We start with a 124-residue nanobody sitting against its target, a short-chain dehydrogenase from Pseudomonas. Every structure and outcome here is a computational estimate, and nothing has been measured.

The target: MSDQVIPRYLPIDTYDAESPVLFINTQKELSDMAACAMHRFVVVRDLADTFSSLDLKGISDCDLTRITSAVHLLMREGCAILNVIQTRALQREEGFKTAL

The starting binder: QVQLVESGGGLVQPGGSLRLSCAASGFTFKDYEMNWVRQPPGKGLEWVSAIEQDSKDKYYADSVEGRFTIIRDNDKKMVYLQMTSLKTEDTAVYYCARVDVESSNETIVHLHPEGQGTQVTVSS

Co-folded model of the target and the binder:
């Protein structure tokens, strides 16, 4: 098998965290995985909407670092899930062409 | 109190064999999917193998397919990993981990090593 085979459990890039270890269940329904990724992106979008309407003068470097870390985590998880969805969708498309 | 105790690790030469054991207590063992994960030196955890509650379905990472066999004994509350044709790349601390019923239905799953693990070193 090649580098494109997806293991049953794929680690989310959280190696800079001690514990717990989080993995993507790559065998879930694609619609459930998409909802999970969408939720993360919606939270980031709502944060951005809120910031665009606020006066951010006086925000501390510590607060900015905390906010950007939260955004980075959510985007990292959402993108990791999307990568699995994309790989499975490609495999399904090839299977569909063969079966029909 | 949940306990998972790994054992059976050691130093072996490439091509050798080892059998790892995991003794479980403090939870309803038969209700959990059991897994082996490993941590190579200087790297994060990677998933190795899984076995479903009734042993009907077994899964392996591509890197170990055909060389490792996962086995469970629900009466003795034990999980085993039979490793053959070991390679230097298999050097790691091996942990068993459980996936609870709630987590198995989620897109993001918590594979939490509960024990200290067992060291496997494959070196010529």
């Amino acid at each position: 098998m090649s580098d494109q085979v997806i293991p049953r459990y794929l680690p989310i890039d959280t190696y800079d965290a001690e514990s717990p270890v989080l993995f993507i269940n790559t065998q879930k329904e694609l619609s459930d995985m998409a909802a999970c990724a969408m939720h993360r992106f919606v939270v980031v979008r709502d944060l951005a909407d809120t910031f665009s309407s606020l006066d951010l003068k006086g925000i501390s470097d510590c607060d900015l670092t905390r906010i950007t870390s939260a955004v980075h985590l959510l985007m990292r998880e959402g993108c990791a899930i999307l990568n699995v969805i994309q790989t499975r969708a490609l495999q399904r498309e090839e299977g569909f062409k063969t079966a029909l | 109190q949940v306990q998972l105790v790994e054992s059976g690790g050691g130093l072996v030469q490439p091509g050798g064999s080892l059998r790892l054991s995991c003794a479980a207590s403090g939870f309803t063992f038969k209700d959990y999917e059991m897994n082996w994960v490993r941590q190579p030196p200087g790297k994060g955890l990677e998933w190795v193998s899984a076995i479903e509650q009734d042993s009907k379905d077994k899964y392996y990472a591509d890197s170990v397919e055909g060389r490792f066999t996962i086995i469970r004994d629900n009466d003795k509350k034990m999980v085993y990993l039979q490793m053959t044709s070991l390679k230097t790349e298999d050097t790691a601390v091996y942990y068993c981990a459980r996936v609870d019923v709630e987590s198995s239905n989620e897109t993001i799953v918590h594979l939490h090593p509960e024990g200290q693990g067992t060291q496997v070193t494959v070196s010529s």

Numbering is sequential along each chain, without an antibody scheme. Binder residues 107, 109 and 111 lie along a target strand, making backbone hydrogen bonds to its Asn25, Phe23 and Val21. The binder's Thr107 and Ile108 reach the target's helices, while its Glu33, Trp47, Glu52 and Tyr59 gather around target Arg8.

Our first variant has two binder mutations, Tyr59→Trp and Val109→Thr. The tyrosine rests against target Arg8, and the valine against target Tyr9. After these changes, the binder is predicted to hold on more loosely than the start. No reliable placement emerges, so contacts cannot tell us why.

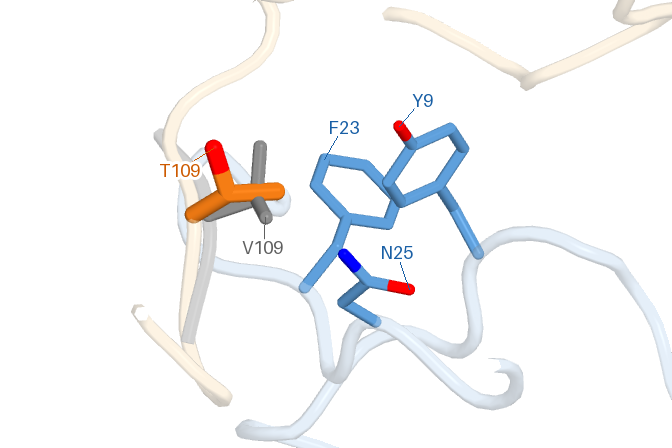
Val109→Thr, with the old side chain gray, the new one orange, and target Tyr9, Phe23 and Asn25 blue. Dashes in these pictures mark polar contacts in a single prediction; the text goes by what most predictions agree on, which may be fewer bonds.

Next come Glu102→Tyr and Thr107→Ile. The glutamate has no steady partner, and the threonine touches target Met33, Cys36 and Ile81. This variant is predicted to bind more tightly and becomes the best design so far. Tyr102 meets target Leu22, while Ile107 keeps threonine's contacts and adds target Lys28 and Asp32. Both probably bury more nonpolar surface, though we cannot divide the credit.

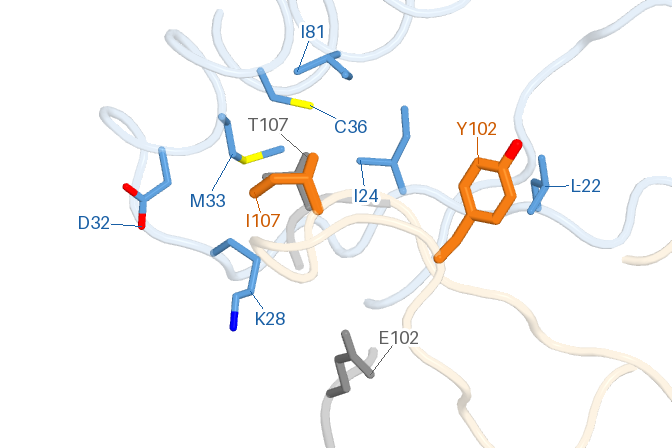
Thr107→Ile and Glu102→Tyr with target Leu22, Lys28, Asp32, Met33, Cys36 and Ile81.

Now take Glu52→Lys and Ile107→Phe, changing a salt bridge to target Arg8 and the residue against the helices. Binding is expected to fall sharply, so we keep neither. The complex is too uncertain to read, but lysine could repel the arginine, and the ring may not fit.

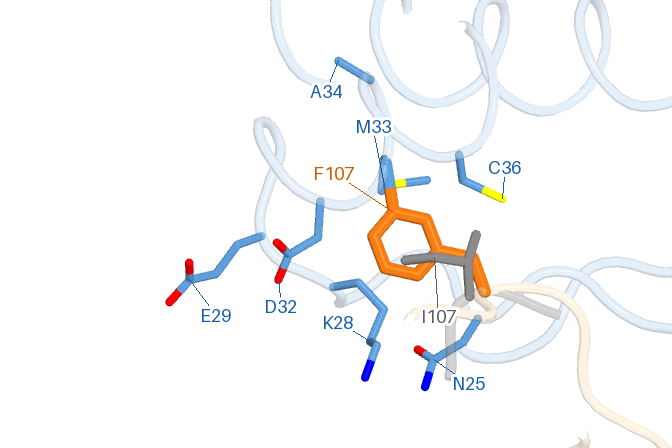
Ile107→Phe with target Lys28, Asp32, Met33 and Cys36.

The binder's Asn35 lies against target Tyr9. Should we make Asn35→Glu, predicted recognition deteriorates badly, and asparagine stays. There is no dependable pose, though burying a charge beside that ring could be costly.

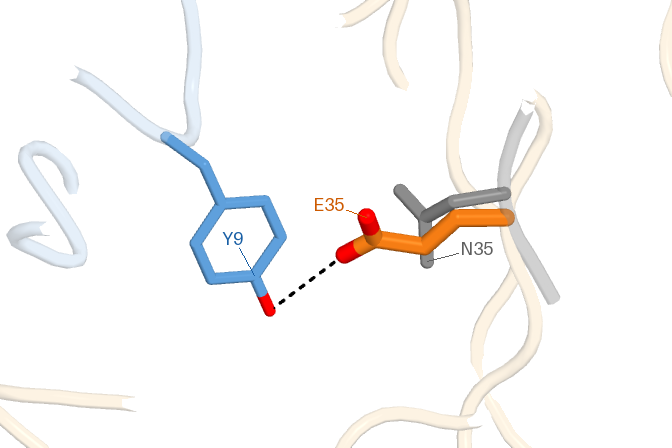
Asn35→Glu with target Tyr9.

Tyr102→Ser and His112→Gly shrink residues touching target Leu22 and Val21, respectively. If you make both, predicted binding stays put, and we carry neither forward. Serine has no steady contact and glycine only grazes Val21, suggesting that the old contacts contribute little at this stage.

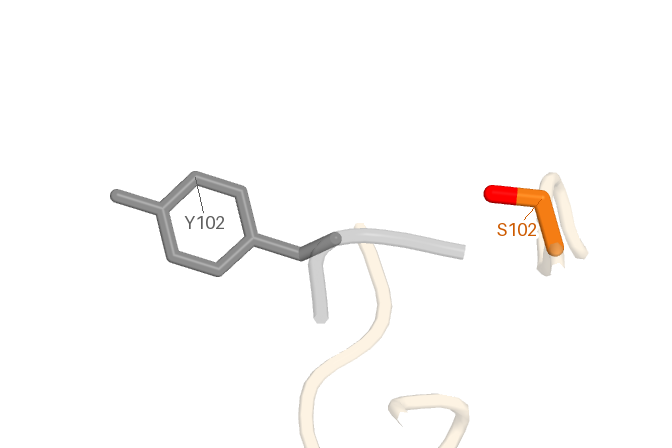
Tyr102→Ser, with the old binder laid onto the new pose.

Ile107→Leu moves a branch in the side chain facing target Asp32, Met33 and Cys36. Afterward, the modelled hold is far looser, so isoleucine stays. Leucine keeps the backbone bond and gains target Ile24 but loses Asp32. With two equally sized nonpolar residues, shape seems to decide.

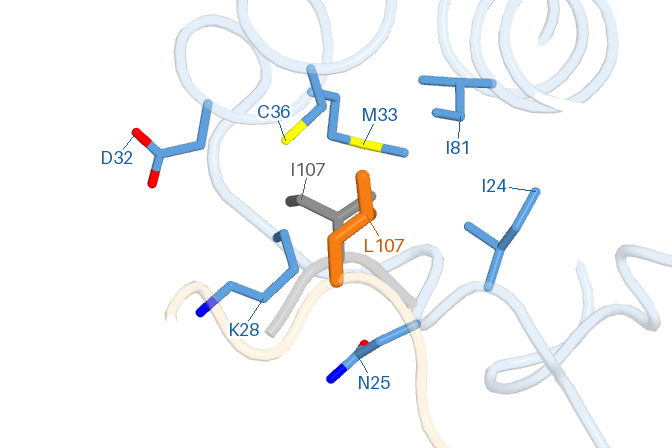
Ile107→Leu with target Ile24, Asp32, Met33, Cys36 and Ile81.

Val109→Ile adds one carbon against target Tyr9 and Phe23. This variant is predicted to bind less tightly, and we keep valine. The partners and backbone bond are unchanged, so the contacts don't explain the loss.

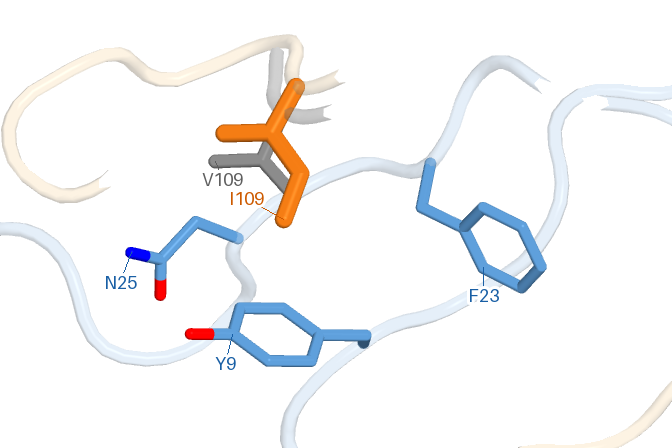
Val109→Ile with target Tyr9, Phe23 and Asn25.

Consider Glu33→Ile with Tyr59→Phe. The glutamate forms a salt bridge with target Arg8 and a hydrogen bond with target Tyr9, while Tyr59 touches that arginine. Binding is expected to decrease, and both are dropped. Phe59 still meets Arg8, but Ile33 merely brushes Tyr9. The lost polar bonds are a plausible cause, although neither mutation is isolated.

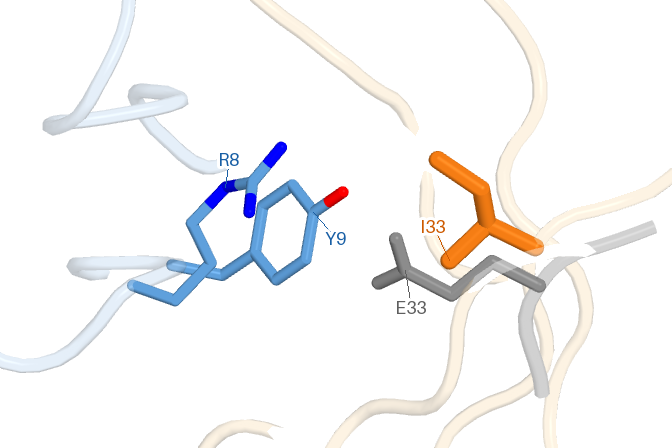
Glu33→Ile with target Arg8 and Tyr9.

The binder's Val99 touches target Tyr9, and its Pro113 skims target Val21. Should we make Val99→Leu and Pro113→Leu, predicted recognition continues about unaltered, and neither is adopted. Leu99 still meets Tyr9, while Leu113 has no steady partner. Both salt bridges to target Arg8 disappear, suggesting they are dispensable here.

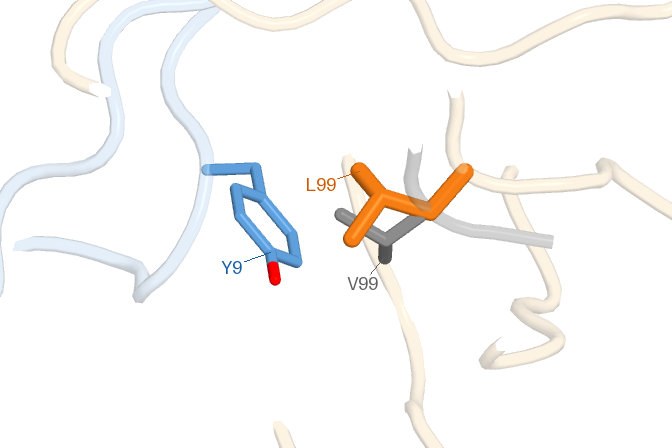
Val99→Leu with target Tyr9.

Ile107→His and Leu111→Met alter the helix contact and a residue lying on target Tyr9 and Phe23. If you make both, computed binding goes far down, so we discard the pair. No trustworthy pose results, but a polar ring may suit the patch around target Met33 and Ile81 poorly.

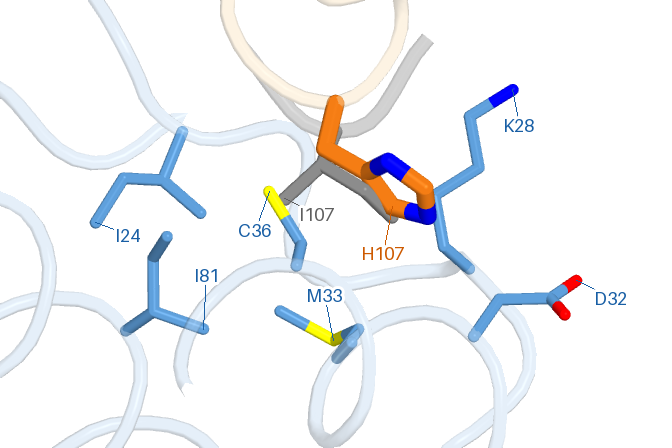
Ile107→His with target Met33, Cys36 and Ile81.

Now pair Leu111→Met with His110→Ile, where histidine touches target Val21 and Leu22. After these mutations, the binder is predicted to hold on more tightly, making this the best design so far. Met111 keeps leucine's contacts, and Ile110 only brushes histidine's partners. Elsewhere, binder Tyr102 gains a hydrogen bond to target Glu77, so the benefit may come from the loop settling differently. Since methionine is tolerated here, His107 looks the likelier problem in the previous variant.

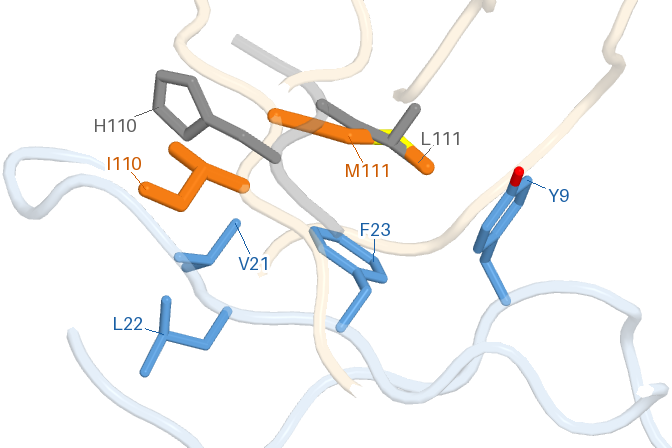
Leu111→Met and His110→Ile with target Tyr9, Val21, Leu22 and Phe23.

His112→Gln changes a residue that now has no steady target contact. This variant is predicted to bind more tightly, and we carry it forward. Glutamine lies against target Val21 and hydrogen-bonds to its backbone. Its flexible amide probably helps fasten this end of the strand pairing.

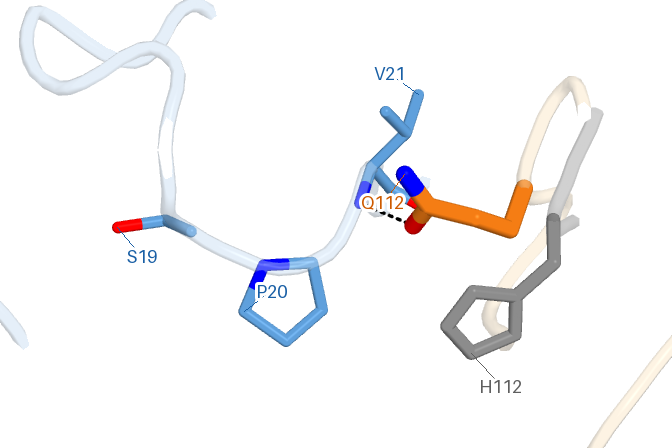
His112→Gln with target Ser19, Pro20 and Val21.

Next are Ser103→Gln and Met111→Phe. The serine grazes target Cys36 and Arg40, and the methionine covers target Tyr9 and Phe23. Binding is expected to decrease greatly, so neither stays. Phe111 keeps those contacts and Gln103 skims target Asn25, but binder Tyr102 loses its hydrogen bond and its contact with target Leu22. Either larger residue might displace the loop.

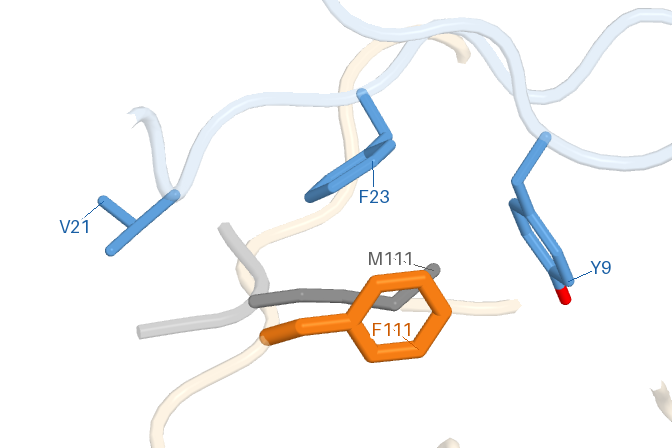
Met111→Phe with target Tyr9, Val21 and Phe23.

Ser103→Thr and Ile110→Phe change that same serine and a residue now touching target Pro20. Should both be made, predicted recognition deteriorates, and we leave them behind. Thr103 behaves like serine and Phe110 adds target Leu22, but binder Gln112 loses its hydrogen bond, which may outweigh the extra packing.

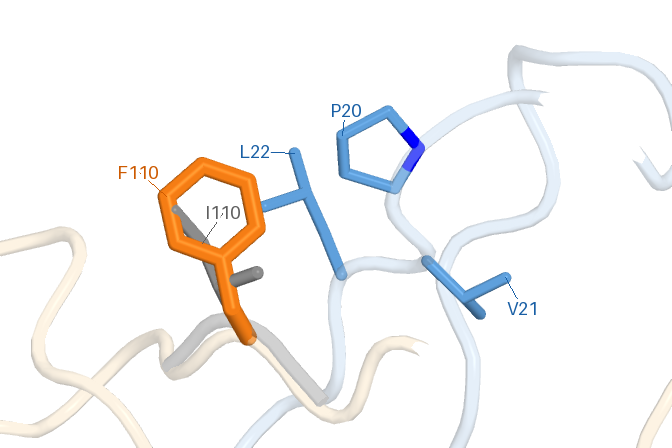
Ile110→Phe with target Pro20, Val21 and Leu22.

What about Tyr102→Asp with Ile108→Phe? Both old residues touch target Leu22 and Glu77, and the isoleucine also reaches target Ile12 and Ile81. If you make this pair, predicted binding drops steeply, and it is set aside. Phe108 touches more of the target, yet Asp102 has no steady partner and binder Gln112 loses its bond. Repulsion from Glu77 or crowding by the ring could be responsible.

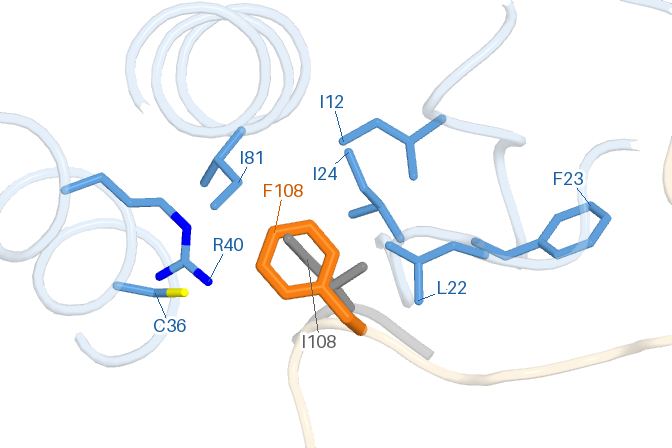
Ile108→Phe with target Ile12, Leu22, Ile24, Cys36, Arg40 and Ile81.

Tyr102→Phe and Ser103→Ala each remove a hydroxyl, from the residue bonded to target Glu77 and the one near target Cys36 and Arg40. Afterward, the modelled hold is far looser, and we keep neither. Both new residues lack steady contacts, perhaps because the loop has lost an anchor.

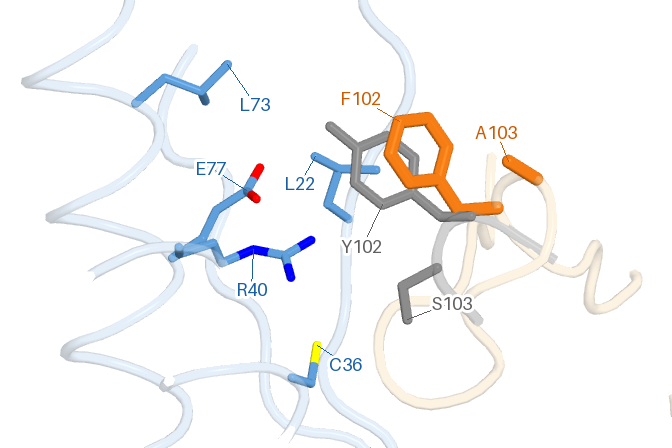
Tyr102→Phe and Ser103→Ala with target Leu22, Cys36, Arg40 and Glu77.

Tyr102→Phe alone removes just the hydroxyl that meets target Glu77. This variant is predicted to bind far less tightly, so tyrosine stays. The ring loses steady contact, and binder Gln112 loses its bond too. The hydroxyl appears to hold the loop in place. Serine was tolerated here earlier, but in a design without the Glu77 bond.

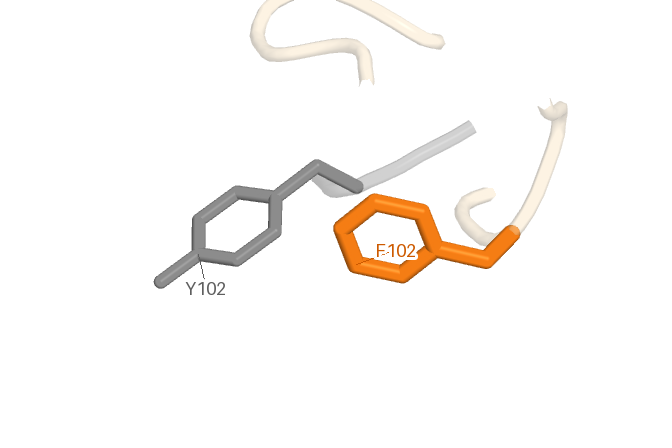
Tyr102→Phe, with the old binder laid onto the new pose.

Tyr59→Leu replaces the ring against target Arg8. Binding is expected to decrease, so we retain tyrosine. Leucine still touches the arginine, but binder Ile110 leaves target Pro20 and binder Gln112 loses its bond. A flat ring may seat the whole binder better.

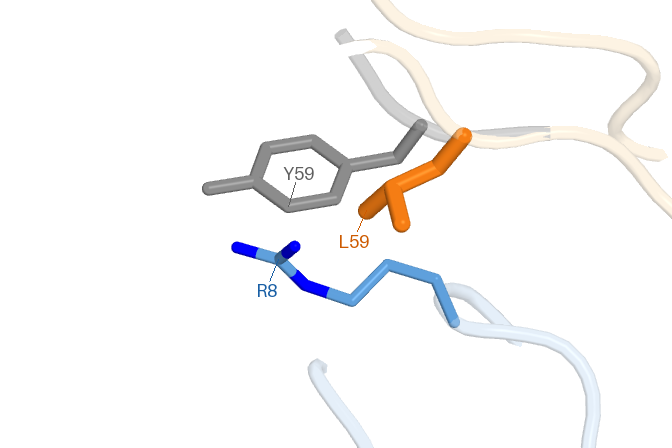
Tyr59→Leu with target Arg8.

The best design overall carries Glu102→Tyr, Thr107→Ile, His110→Ile, Leu111→Met and His112→Gln. It is predicted to bind far better than the start, with a confidently modelled interface.

Its sequence: QVQLVESGGGLVQPGGSLRLSCAASGFTFKDYEMNWVRQPPGKGLEWVSAIEQDSKDKYYADSVEGRFTIIRDNDKKMVYLQMTSLKTEDTAVYYCARVDVYSSNEIIVIMQPEGQGTQVTVSS

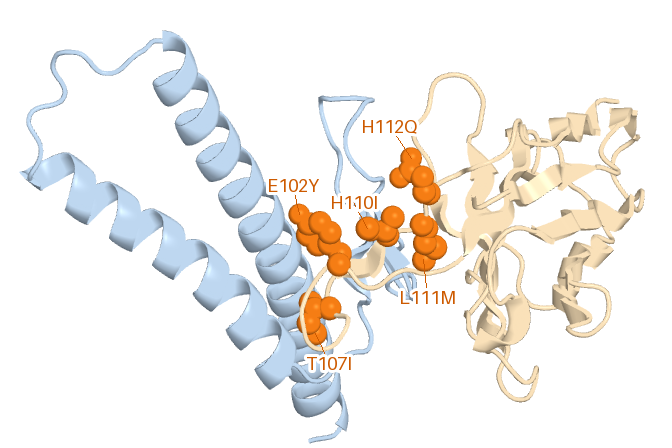
The whole final complex, with the target pale blue, the binder pale orange, and side chains that differ from the start as orange spheres.

So what does this target want? The predictions favor a binder that pairs its backbone with the target strand from Val21 to Asn25 and presents well-fitted nonpolar side chains: isoleucine at 107 and 108, valine at 109, and methionine at 111 alongside isoleucine at 110. They favor a polar anchor on each side, with binder Tyr102 bonding to target Glu77 and binder Gln112 to the backbone of target Val21. Around target Arg8 and Tyr9, they favor keeping the binder's Glu33, Asn35 and Tyr59.

They disfavor glutamate at binder position 35, leucine at 59 or 107, isoleucine at 109, and removing the hydroxyl from an anchored Tyr102. Every variant introducing a ring at 107, 108, 110 or 111 also fares worse, though each carries a second mutation. On this surface, predicted binding seems to depend more on fit and intact anchors than on added bulk.